# Side-chain swaps in a minibinder against RecX

The site on regulatory protein RecX from Thermotogae mixes several kinds of chemistry. Its helices set leucines among charged side chains, while its loops present both nonpolar groups and polar backbone. A binder has to cover the greasy patches without stripping water from polar groups and leaving them unpaired.

Target sequence: MKKKNPKIDPFDEKAAEKAALSLIKYRIRSEKELFQRLKMKGFSEETSLSIIEKFKDSGLLNDELFAYLFSYDKLTLDKKGPMFIKNELKRLGVEEKYIDKALNKISDEIDLHEIATEIARKYYTKTKDELKTRKYLYRRGFEPDIINCVIEDLRGDQNWEN

Starting minibinder, 87 residues: SERETRRLYLLVVQVLLGAIRAEKHNKGGPKLRRRIRRLKRKAARLVDPVEAAIYDGPTDGEMDALRRRYRRYARELAALEEEVRRQ

The predicted pose of the binder on its target:
Amino acid sequence: MKKKNPKIDPFDEKAAEKAALSLIKYRIRSEKELFQRLKMKGFSEETSLSIIEKFKDSGLLNDELFAYLFSYDKLTLDKKGPMFIKNELKRLGVEEKYIDKALNKISDEIDLHEIATEIARKYYTKTKDELKTRKYLYRRGFEPDIINCVIEDLRGDQNWEN
Amino acid sequence: SERETRRLYLLVVQVLLGAIRAEKHNKGGPKLRRRIRRLKRKAARLVDPVEAAIYDGPTDGEMDALRRRYRRYARELAALEEEVRRQ
């Protein structure tokens, strides 16, 4: 049985602000994501944009910081490569200049080769298949140059099956 | 002022989000995880009174108390973040 939607005044700025505060206090969000969530709750485009501008002015929304933290966490926690991260940030509405800056910064701070090697070794140990391991790294967003380097390094490991 | 209170809200939310991220990144044992969870709970409990203060116009004394809690929790977060990095 479907729940009835609560009645929302689309122009209620106070309610929109309270909803927006609730949405950001446990999860950093991009401007686009917060805007879309406010509209999904029934607030007008005008009211939603007003809240977005207020939150940008106060620093509660910051797509540059969002891009960096998202990239850092996706790489270090989820082991997703730069191509995956870039595509996700684009879907989240982040400007390309902030995406590029974030990806450059994390590549300076985090050893991409080490992370790709870690997941490649684990994956290869289970599958025993070099081609599947290459495809896996590619699907996780690692570029071909990194994949080639990682595979060549693992081939130098005496435990690598031929 | 309302602007100052909204800025304190931002700072408290940053502590809460920092604790959440520290918990996600923690590779250490259960003792460190428990300390991070405790900070997360404390920061979350500070969010509500600071949010209310945005609308209710707190006295200078009330704001000073909220700022002292924020500063204490921010210091705890910095220490926990360093311990997590060392793992």

Nothing here was measured experimentally; all structures and binding effects are computational predictions. Each step was made on, and compared with, the best design up to that point, called the reference.

## Step 1: Y55F

Y55, on binder helix 2, hydrogen-bonded to target E17. Y55F, compared with the starting design, was predicted to enhance affinity. The phenylalanine lay against target K14, E17, K18 and L21. Losing the hydroxyl may have let the ring settle among the leucine and the hydrocarbon stems of the charged residues. The swap entered the reference.

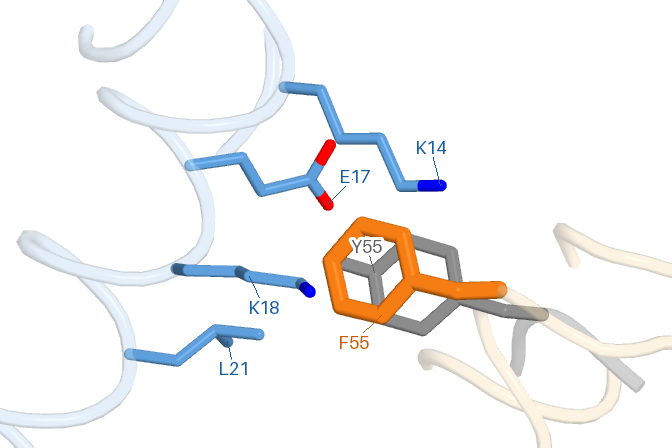
Y55F beside target K14, E17, K18 and L21, with the old side chain gray, the new one orange and target residues blue. In every panel, a dashed line is a polar contact in that particular model; some don't hold up in repeat predictions, and the text doesn't count them.

## Step 2: F55V

Binder F55 covered target K14, E17, K18 and L21. The modeled complex suggested that F55V loosened binding. Valine kept no lasting contact, although binder E51 gained a salt bridge to target K25. The short, branched side chain probably could not reach the patch, and it also suits helices poorly. Phenylalanine stayed.

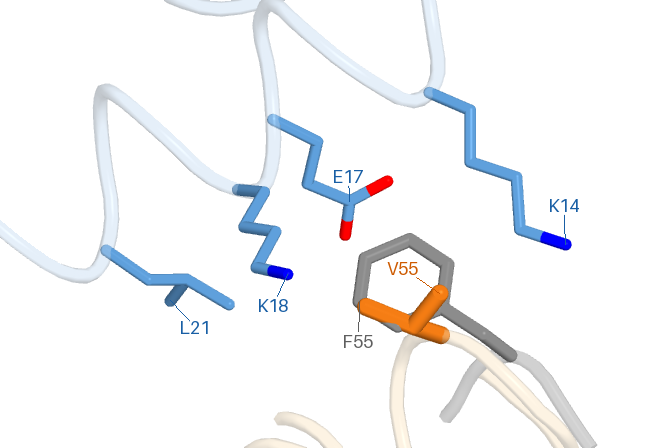
F55V with target K14, E17, K18 and L21.

## Step 3: L17H

L17, on binder helix 1, rested against target loop residues Y26 and R27. For L17H, the predicted binding verdict was strongly favorable. Histidine kept both contacts, added target I28 and hydrogen-bonded to the backbone of target I24, K25 and R27. Its ring nitrogens likely satisfied backbone groups that leucine could only cover. This variant became the reference.

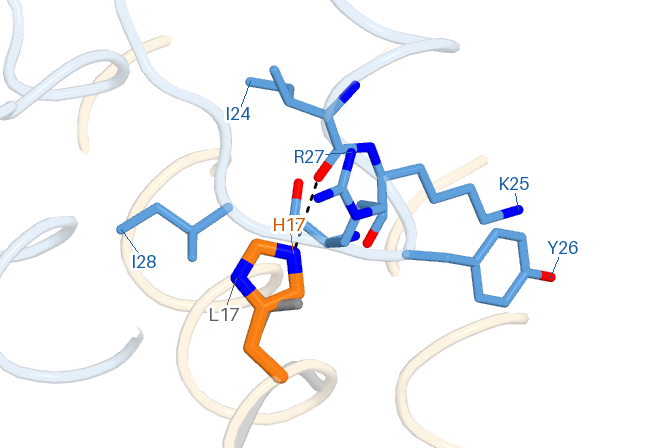
L17H with target I24, K25, Y26, R27 and I28.

## Step 4: V13L/E51A

V13, on binder helix 1, grazed target I24 and K25, while E51, on binder helix 2, leaned on target L21. The V13L/E51A change seemed to hurt predicted binding badly. The variant could not be placed reliably on the target, leaving no contacts to interpret. Leucine may have crowded the interface, or alanine may have removed useful packing, but the effects were not separated. Neither swap was kept.

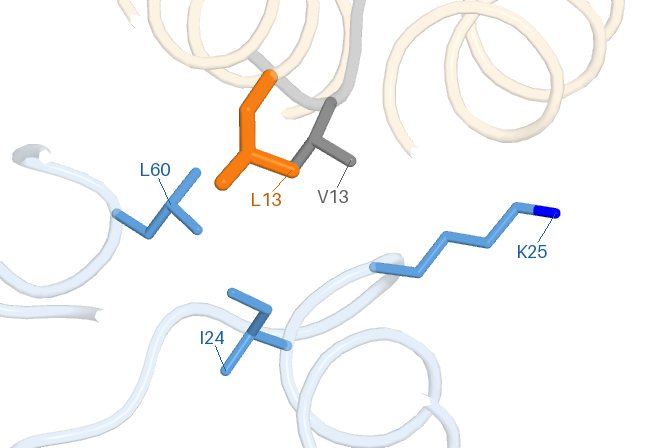
V13L with target I24, K25 and L60.

## Step 5: L16Y/H17I

On binder helix 1, L16 touched target K25 and Y26, and H17 held the hydrogen bonds to the target backbone. L16Y/H17I was predicted to reduce affinity sharply relative to the reference.

Tyrosine touched only target Y26, and isoleucine met target Y26, R27 and I28 without hydrogen bonds. Binder I20 lost target Y26, while binder R6, Y9 and V13 gained packing. The missing backbone bonds were a plausible cause, though L16Y may have contributed. The pair was dropped.

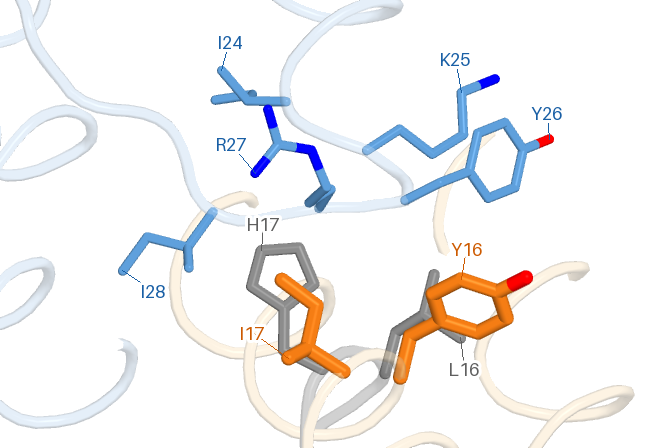
L16Y/H17I with target residues I24 through I28.

## Step 6: R7K

R7, on binder helix 1, had no persistent partner on the target. Modeling suggested that R7K left binding about the same. Lysine found no partner either, so exchanging one positive side chain for another presumably mattered little. The reference kept arginine.

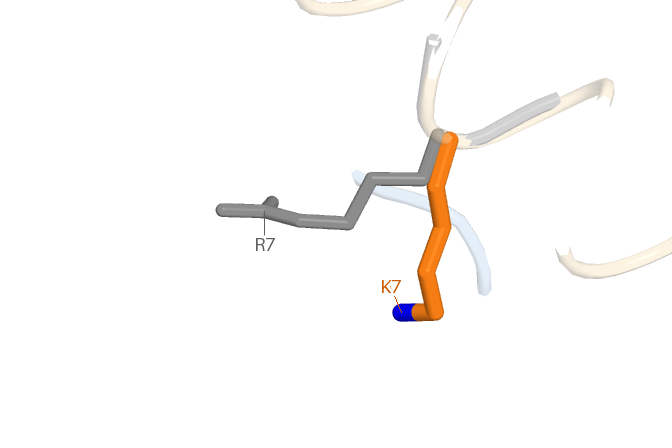
R7K, with no target residue near enough to be drawn.

## Step 7: L10A/V47A

L10, on binder helix 1, sat against target loop residues G59 and L60, and V47, on binder helix 2, against target K25. For L10A/V47A, the computed verdict was favorable.

Binder A10 still met both loop residues, whereas A47 only brushed target K25. Binder R6 gained packing with target F55 and L60, and binder R7 with target S58. Less bulk may have let helix 1 sit closer, but neither swap was tested alone. Both were carried forward.

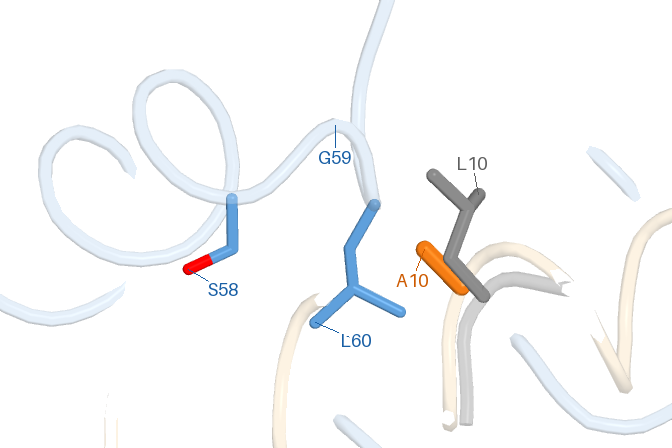
L10A with target S58, G59 and L60.

## Step 8: R7K

In the new reference, binder R7 touched target S58. The R7K change seemed to do next to nothing to predicted binding. Lysine made the same contact, which either long side chain could apparently supply. The swap was not adopted.

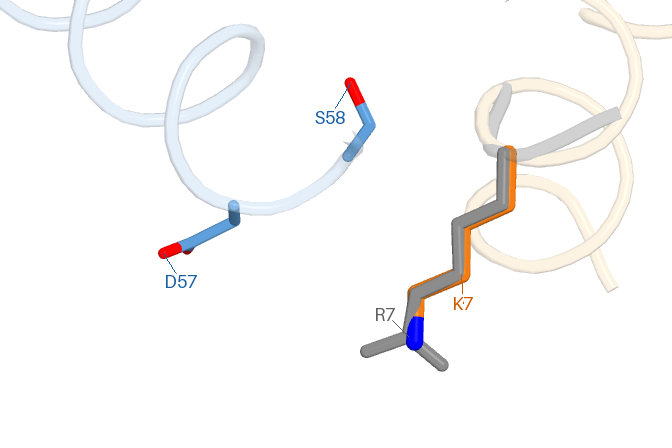
R7K with target D57 and S58.

## Step 9: E2D/Q14D

On binder helix 1, E2 lay near the like charge of target E17, and Q14 skimmed target G59. E2D/Q14D was predicted to roughly preserve affinity. Neither aspartate held a contact with the target. Both positions may have been peripheral, or relief of the repulsion may have offset a small loss. The reference stood.

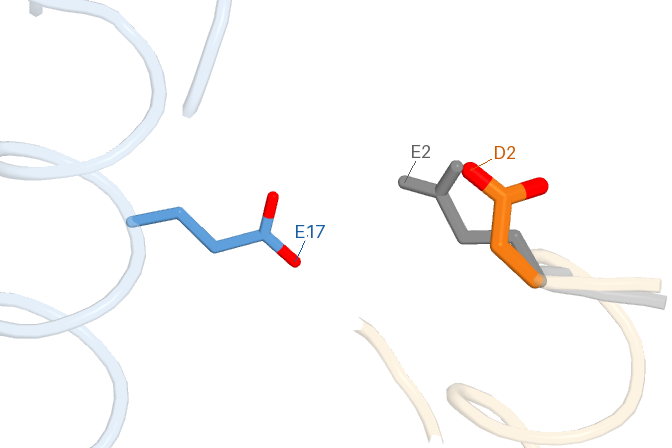
E2D with target E17.

## Step 10: K24R

K24, on binder helix 1, lay against target L77. The modeled complex suggested that K24R did not appreciably change binding. Arginine retained that contact and added salt bridges to target D73 and D78. Exposed ion pairs often barely repay the cost of displacing water, which may have been the case here. Lysine was retained.

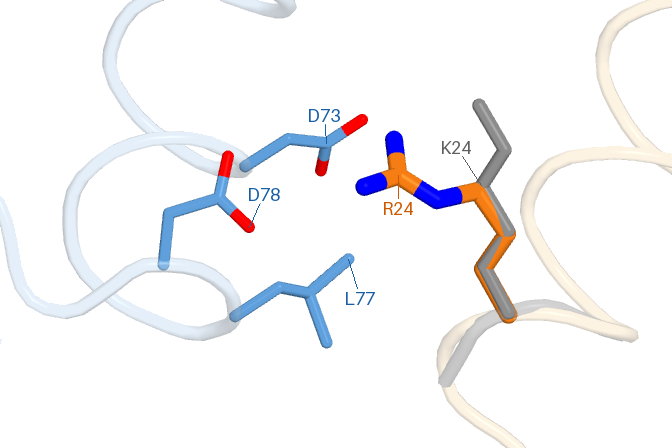
K24R with target D73, L77 and D78.

## Step 11: H17W

Binder H17 bonded to the backbone of target I24, K25 and R27 and nestled against the adjoining loop. For H17W, the predicted verdict was neutral.

Tryptophan kept the bonds to target I24 and K25, lost the one to R27 and extended its packing to I24. Binder V13 gained contact with target K25, while binder I54 lost target L21. A larger ring that still carried an NH donor probably made up for the losses. Histidine remained in the reference.

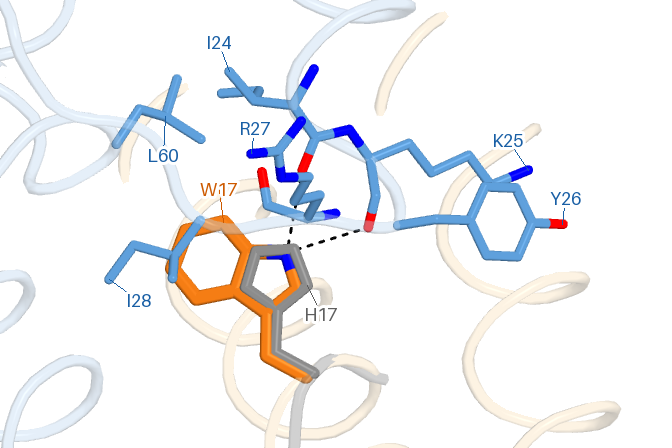
H17W with target I24 through I28 and L60.

## Step 12: R6L

R6, on binder helix 1, formed a salt bridge with target E17, lay near the positive target K54 and touched target F55, S58 and L60. The R6L change seemed to make little difference to predicted binding. Leucine met target K54, F55, S58 and L60, and binder E2 gained a salt bridge to that lysine. Losing an attraction and a repulsion together, with packing preserved, may have balanced out. Arginine stayed.

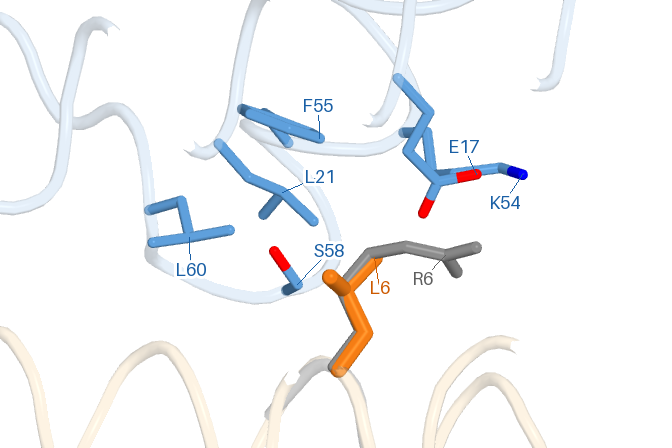
R6L with target E17, K54, F55, S58 and L60.

## Step 13: R21H

R21, on binder helix 1, formed a salt bridge with target D73. R21H, compared with the reference, was predicted to reduce affinity. Histidine hydrogen-bonded to that aspartate and touched target Y72. A shorter, mostly neutral side chain was likely a poorer partner for the carboxylate. The swap was discarded.

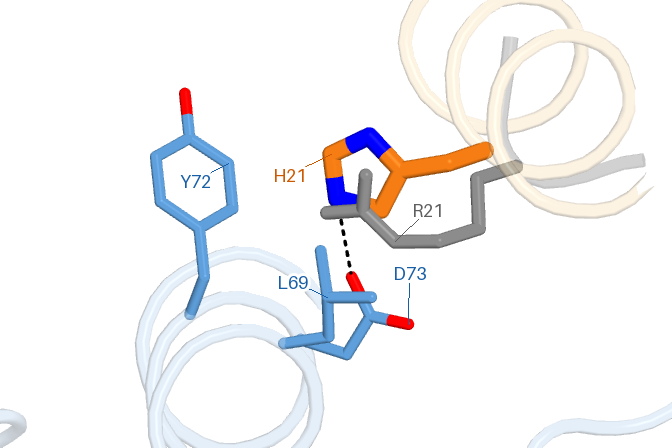
R21H with target L69, Y72 and D73.

## Step 14: F55E

Binder F55 still lay across target K14, E17, K18 and L21. Modeling suggested that F55E left binding essentially unchanged. Glutamate only grazed target K14, binder I54 lost target L21, and binder E2 no longer sat near target E17.

The contacts did not explain why glutamate was tolerated when valine had not been. Attraction to the nearby target lysines may have compensated, and the reference had also changed since step 2. Phenylalanine was kept.

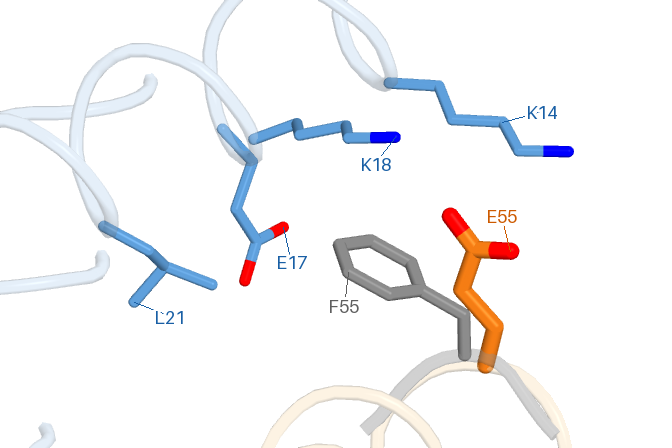
F55E with target K14, E17, K18 and L21.

## Step 15: K24M

Binder K24 rested on target L77. For K24M, the computed binding verdict was neutral. Methionine made the same contact, suggesting, together with K24R, that a long stem served here regardless of charge. The reference was unchanged.

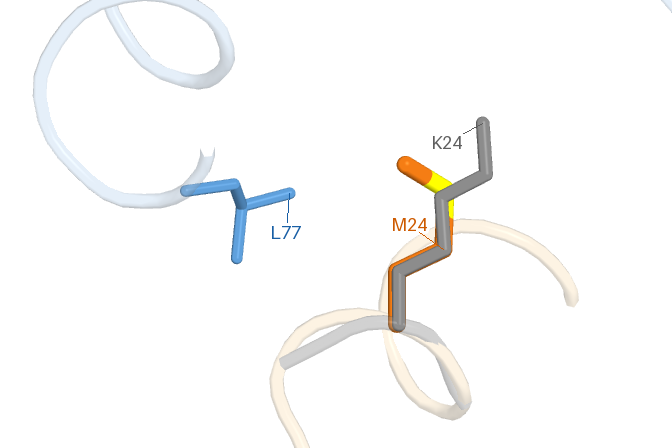
K24M with target L77.

## Step 16: V13E/H17Y

Binder V13 lightly touched target K25 and L60, and binder H17 bonded to the backbone of target I24, K25 and R27. The V13E/H17Y change seemed to hurt predicted binding severely. No dependable bound arrangement emerged. Glutamate may have put a charge in a tight, partly nonpolar space, or tyrosine may have held its donor too far out; the two could not be told apart. Both swaps were rejected.

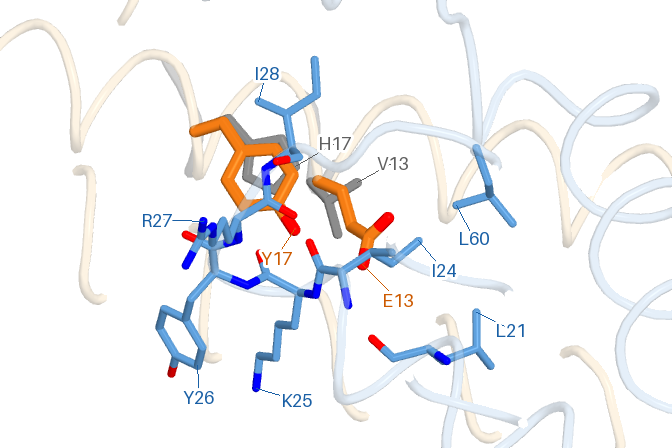
V13E/H17Y laid onto the reference's pose, with target L21, I24 through I28 and L60.

## The resulting design

The best design was the one from step 7, carrying L10A/L17H/V47A/Y55F. It was predicted to bind far better than the start, and its interface was modeled with confidence.

Final sequence: SERETRRLYALVVQVLHGAIRAEKHNKGGPKLRRRIRRLKRKAARLADPVEAAIFDGPTDGEMDALRRRYRRYARELAALEEEVRRQ

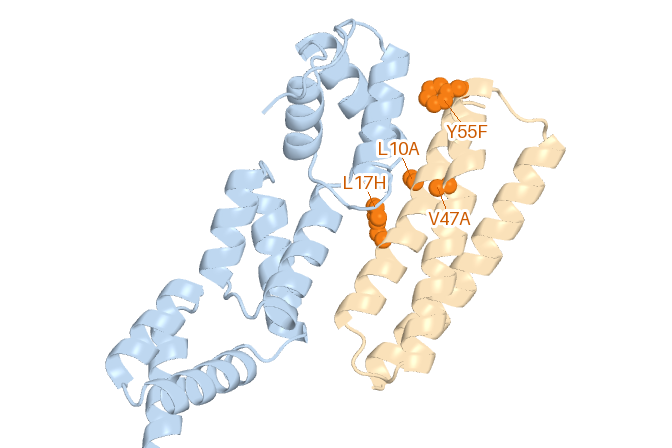
The whole final complex, with the target pale blue, the binder pale orange and side chains that differ from the start as orange spheres.

## What this target wants from a binder

The predictions most clearly favored a ring with an NH donor at binder position 17, able to bond to the target backbone around I24 and K25 while packing on the adjoining loop. Histidine and tryptophan served about equally, and leucine far less well. At binder position 21, they preferred arginine to histidine opposite target D73. At binder position 55, phenylalanine beat tyrosine and valine, although glutamate later matched it.

Alanines at binder positions 10 and 47 were favored as a pair. Binder positions 6 and 24 accepted charged or nonpolar side chains that preserved packing, and extra salt bridges from position 24 brought no clear predicted gain. Binder Y9, I20, H25 and D48 also supported the modeled interface but were never varied.

The predictions argued against V13L/E51A, L16Y/H17I and V13E/H17Y. Those pairs counsel caution about adding bulk or charge at binder position 13, or giving up the backbone bonds of position 17, though none of them isolated a single cause.